# Reading an antibody interface, variant by variant

A methionine on a helix of the target, an actinomycete virulence factor domain-containing protein, lies among aromatic side chains of the starting antibody Fv. Every structure and binding outcome here comes from computation rather than measurement.

Target: MTEYQVTYWRDLPSMVVARDGEQATKASLPPRFMEAIDEAAMRLGADASEDYLAGWRRGDWIPSDEDPERLTERVVAELEATWGEDAVTAYLDGLGAPGDT

Starting Fv: VH: EVQLVQSGAEVKKPGASVKVSCKASGYTSYSPAAHWVRQAPGQGLEWIGGIFIRIGVAKYRQKFQGRVTMTADTSTSTVYMELSSLRSEDTAVYYCARIVYIEGPKLTDFAVAVWGQGTLVTVSS VL: DVQVTQSPSSLSASVGDRVTITCRSSQSLEEEIGGGGLSWYLHKPGKAPQLLIYEVSIRFSGVPDRFSGSGSGTDFTLTISSLQPEDFATYYCMQWEILSLTFGQGTKVEIK

H: and L: mark the antibody's heavy and light chains, and unprefixed residues belong to the target. Numbering is sequential along each chain. The parent sequence is the best design so far.

## Variant 1

Problem: H:L107 in CDR-H3 rests against K26. Would H:L107I be expected to raise or lower binding?

Solution: Neither; predicted binding is about the same, and the parent sequence stays. Isoleucine touches neighboring T25 instead, apparently an even trade.

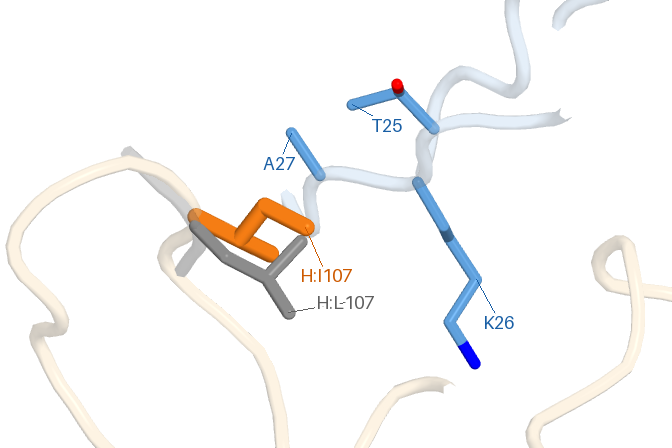
H:L107I near T25, K26 and A27, with the old side chain gray, the new one orange and target residues blue. Here and below, any dashes link polar atoms that lie close in one sampled model; the description keeps to bonds found in a majority of the models.

## Variant 2

Problem: In CDR-H2, H:F52 contacts M34 and Y52. H:R54 lies along D38 and M42, hydrogen-bonds to the E35 backbone and forms a salt bridge with E39. Classify the predicted effect of H:F52W + H:R54N on affinity: enhancing, neutral or detrimental?

Solution: Detrimental, so the pair is dropped. Both new residues hydrogen-bond to D38, but the salt bridge disappears and H:I55 and H:V57 lose Y52. Either the lost charge or the larger ring could be responsible.

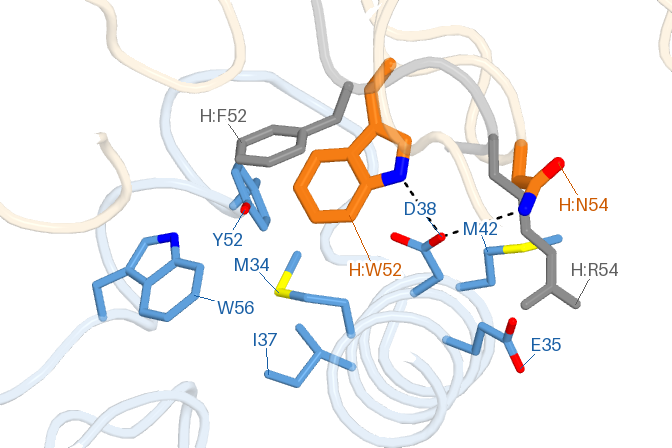
H:F52W + H:R54N with M34, E35, D38, M42 and Y52.

## Variant 3

Problem: L:E32 in CDR-L1 hydrogen-bonds to R58 through its backbone. What is L:E32I likely to do to binding?

Solution: Enhance it greatly, by prediction, and the mutation joins the parent sequence. Isoleucine only grazes R58, so its own contacts do not explain the gain. Elsewhere, H:Y30 gains a hydrogen bond to the M34 backbone and H:K106 a salt bridge to E73. Removing a negative charge may suit this acidic target.

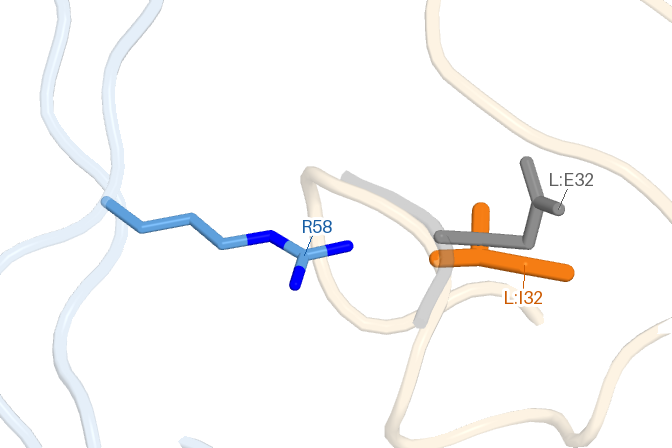
L:E32I beside R58.

## Variant 4

Problem: The L:E31 backbone hydrogen-bonds to R58, which L:I33 also touches. Relative to the parent sequence, would L:E31D + L:I33Y be expected to raise or lower binding?

Solution: Lower it, most likely, and neither is kept. Aspartate preserves the backbone bond, while tyrosine spreads across W56, R57 and R58. These contacts do not explain the loss, though either mutation might strain the loop.

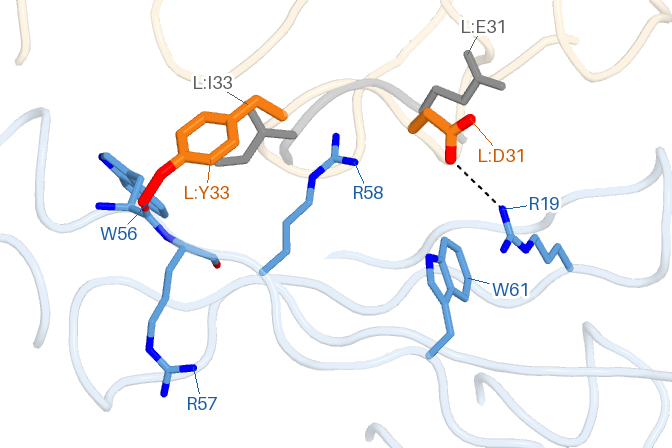
L:E31D + L:I33Y with R19, W56, R57 and R58.

## Variant 5

Problem: H:F52 sits against the helical residues M34 and Y52. Is the predicted effect of H:F52I enhancing, neutral or detrimental?

Solution: Enhancing, and it is carried forward. Isoleucine keeps only Y52, while H:V57 reaches A48 and L:L99 reaches L53, although H:A58 loses its backbone bond to S49. A smaller hydrophobic residue may let the surrounding loops settle more favorably.

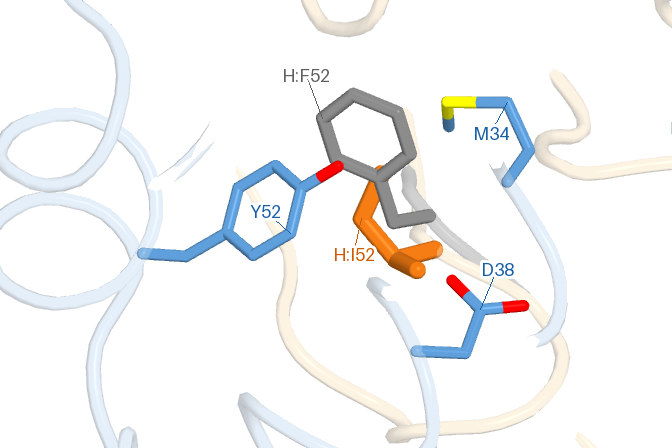
H:F52I with M34, D38 and Y52.

## Variant 6

Problem: H:K106 in CDR-H3 forms a salt bridge with E69 on a helix. What is H:K106R likely to do to binding?

Solution: Likely nothing, according to the prediction, so lysine stays. Arginine pairs with E73 instead, and exchanging one glutamate partner for another seems to bring no net benefit.

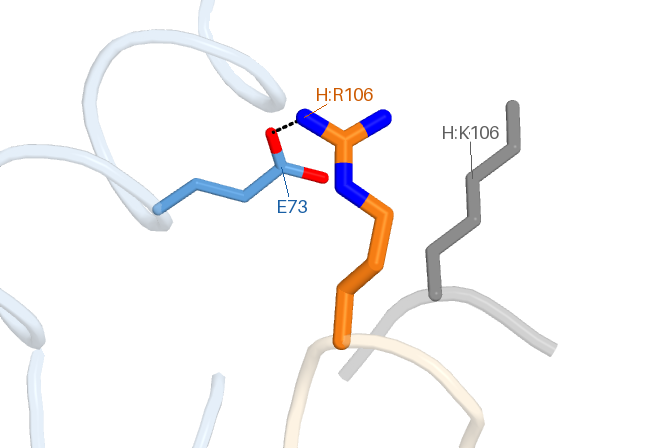
H:K106R near E73, with the old binder laid onto the new pose.

## Variant 7

Problem: H:Y101 in CDR-H3 leans on P31 and M34. Would H:Y101G be expected to raise or lower binding?

Solution: Lower it, most likely, so tyrosine stays. Glycine makes no lasting contact with the target, and H:K106 loses its bridge to E69. H:T108 and H:F110 now touch P31 but apparently cannot replace the ring. Glycine may also loosen the loop.

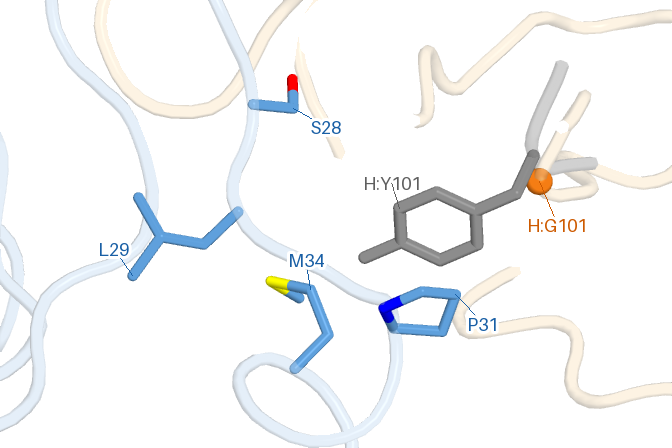
H:Y101G with S28, L29, P31 and M34.

## Variant 8

Problem: H:F110 in CDR-H3 lies against the strand residue S28. Classify the predicted effect of H:F110W: enhancing, neutral or detrimental?

Solution: Neutral, and it is not adopted. The larger ring reaches P31 and M34, but H:I55 loses D38 and H:L107 loses T72. The gains and losses plausibly cancel.

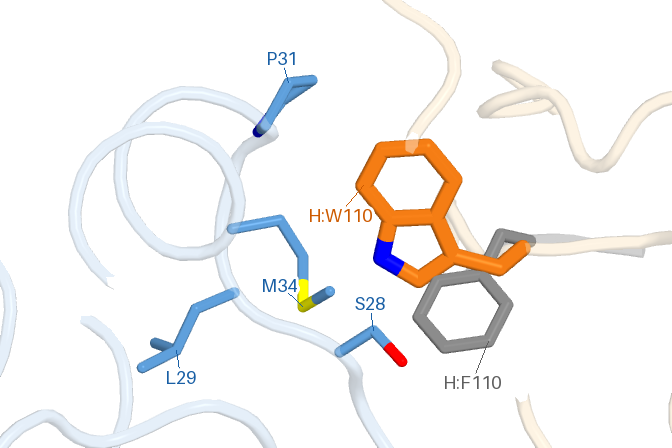
H:F110W with S28, L29, P31 and M34.

## Variant 9

Problem: H:L107 now nestles against A27, T72 and E73, while H:D109 hydrogen-bonds to S28. What is H:L107V + H:D109G likely to do to binding?

Solution: Likely nothing; the prediction is about level, and the parent sequence stands. Valine merely brushes K26, glycine scarcely meets S28, and the H:K106 bridge to E69 is lost. The original side chains seem to contribute less than their contacts suggest.

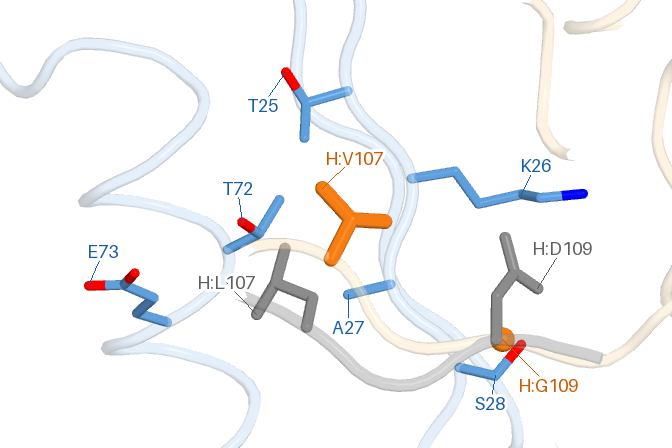
H:L107V + H:D109G with K26, A27, S28, T72 and E73.

## Variant 10

Problem: L:G34 in CDR-L1 makes only glancing contact with T7 and W56. Would L:G34I be expected to raise or lower binding?

Solution: Neither; modelled binding is about unchanged, and glycine stays. Isoleucine finds hydrophobic partners in M34 and W56. However, L:I33 leaves R58 and L:G36 loses its backbone bond to K26, which may offset the added packing.

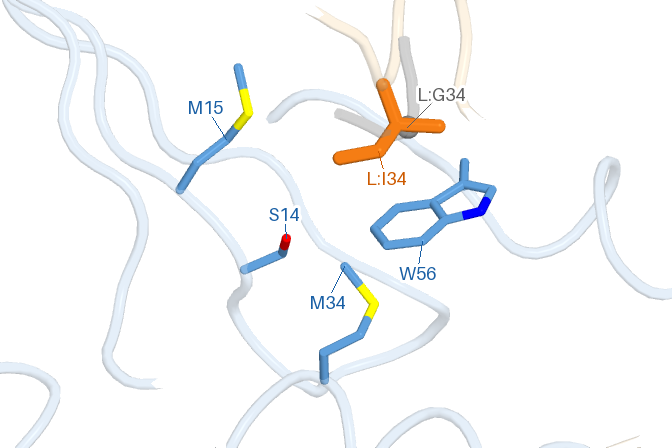
L:G34I with M15, M34 and W56.

## Variant 11

Problem: L:I33 rests on the strand residues W56 and R58. Is the predicted effect of L:I33N enhancing, neutral or detrimental?

Solution: Strongly detrimental, so isoleucine stays. Asparagine touches both residues and even hydrogen-bonds to R58. A polar amide is costly to remove from water, and the new bond probably cannot repay the loss of hydrophobic packing against W56.

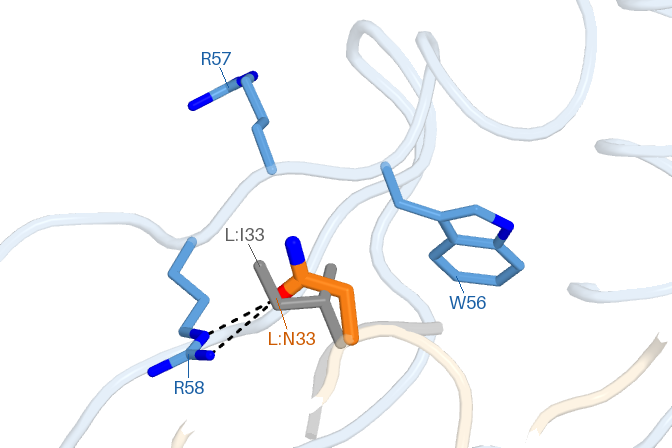
L:I33N with W56, R57 and R58.

## Variant 12

Problem: H:Y30 in CDR-H1 lies along M34, E35 and D38, hydrogen-bonding to D38 and the M34 backbone. What is H:Y30W likely to do to binding?

Solution: Diminish it greatly, by prediction, and it is discarded. Tryptophan touches P31 and E35 but makes neither hydrogen bond, and H:K106 loses E69. Tyrosine's shape and hydroxyl appear to fit this helix in a way that the bulkier ring cannot.

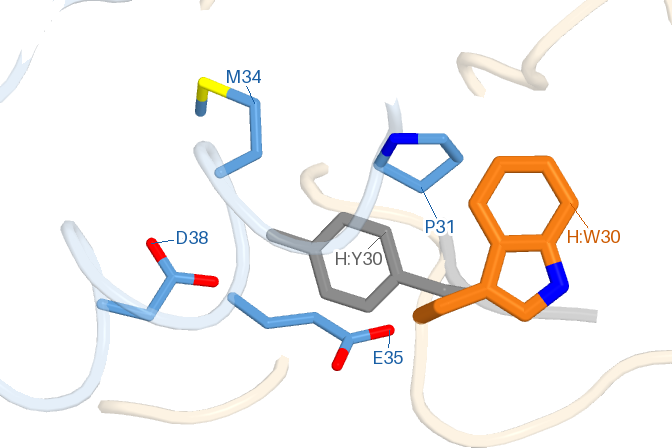
H:Y30W with P31, M34, E35 and D38.

## Variant 13

Problem: H:Y30 holds the same contacts with M34, E35 and D38, and H:F110 touches S28. Would H:Y30E + H:F110N be expected to raise or lower binding?

Solution: Lower it, most likely, and the pair is set aside. Glutamate hardly reaches P31, asparagine hydrogen-bonds to S28, and H:R54 switches its salt bridge from E39 to D38. Replacing tyrosine with a negative charge beside an acidic helix is a plausible cause, but the two mutations cannot be separated here.

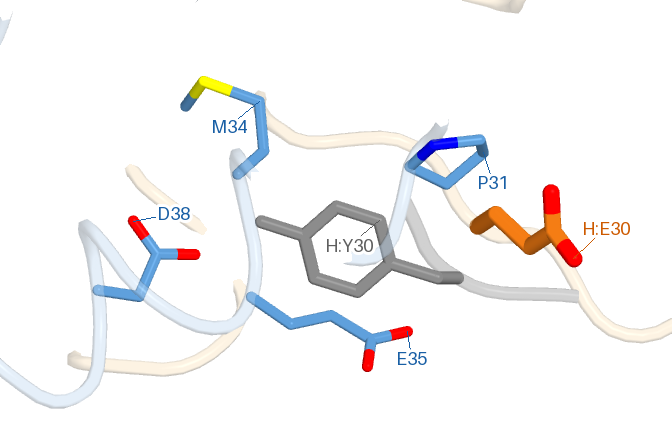
H:Y30E with P31, M34, E35 and D38.

## Variant 14

Problem: H:K106 pairs with E69, and H:T108 shares a backbone-to-backbone hydrogen bond with S28. Classify the predicted effect of H:K106R + H:T108S: enhancing, neutral or detrimental?

Solution: Enhancing, and both enter the parent sequence. Arginine bridges E69 and E73 despite the nearby positive charge of R70. Serine keeps the backbone bond, and H:Y101 gains a hydrogen bond to the S28 backbone. Since H:K106R alone is neutral, serine appears to matter, either by itself or by helping the loop position arginine.

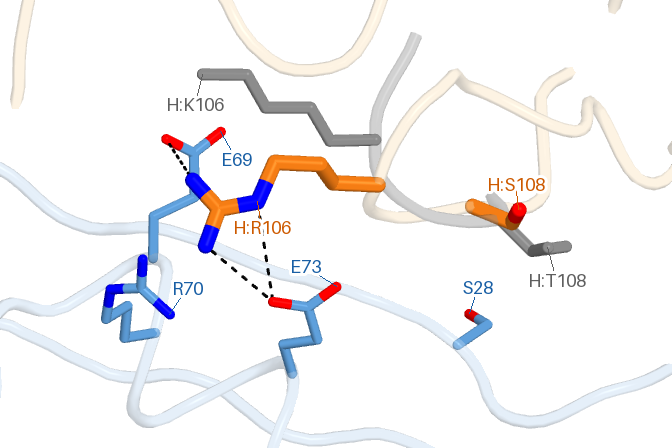
H:K106R + H:T108S with S28, E69, R70 and E73.

## Variant 15

Problem: H:D109 forms a salt bridge with K26 and a hydrogen bond with S28. What is H:D109F likely to do to binding?

Solution: Likely nothing, as computed, so aspartate stays. Phenylalanine lies against K26 and A27, and the H:F110 backbone bonds to S28. These contacts may compensate for the lost polar ones.

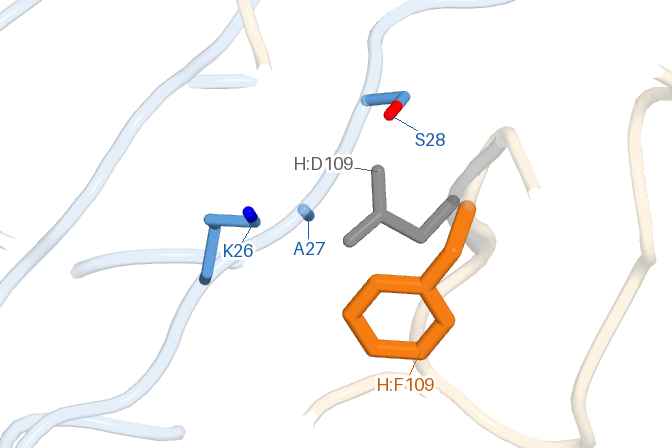
H:D109F with K26, A27 and S28.

## What the target wants

The best design is variant 14, which carries H:F52I + H:K106R + H:T108S + L:E32I. It is predicted to bind far better than the start, with a confidently modelled interface.

Final Fv: VH: EVQLVQSGAEVKKPGASVKVSCKASGYTSYSPAAHWVRQAPGQGLEWIGGIIIRIGVAKYRQKFQGRVTMTADTSTSTVYMELSSLRSEDTAVYYCARIVYIEGPRLSDFAVAVWGQGTLVTVSS VL: DVQVTQSPSSLSASVGDRVTITCRSSQSLEEIIGGGGLSWYLHKPGKAPQLLIYEVSIRFSGVPDRFSGSGSGTDFTLTISSLQPEDFATYYCMQWEILSLTFGQGTKVEIK

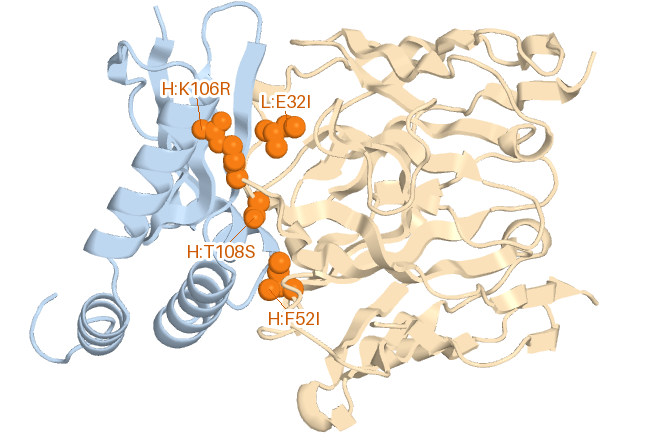
The whole final complex, with the target pale blue, the binder pale orange and side chains that differ from the start as orange spheres.

Along the acidic helix around M34, the predictions favor tyrosine at H:30, hydrogen-bonded to D38 and the M34 backbone. They prefer a compact isoleucine at H:52 against Y52. H:R54 plausibly helps through E39, though it is never changed alone.

In CDR-H3, they favor the H:Y101 ring near P31, and H:R106 facing E69 and E73 in combination with H:S108 along S28. In CDR-L1, they favor isoleucine both at L:33, against W56, and in place of glutamate at L:32. Positions H:107, H:109 and L:34 tolerate the replacements tried, and H:110 accepts tryptophan.

The predictions argue most strongly against tryptophan at H:30 and polar asparagine at L:33, and also against glycine at H:101. Larger side chains that add contacts bring no predicted gain when neighboring contacts give way.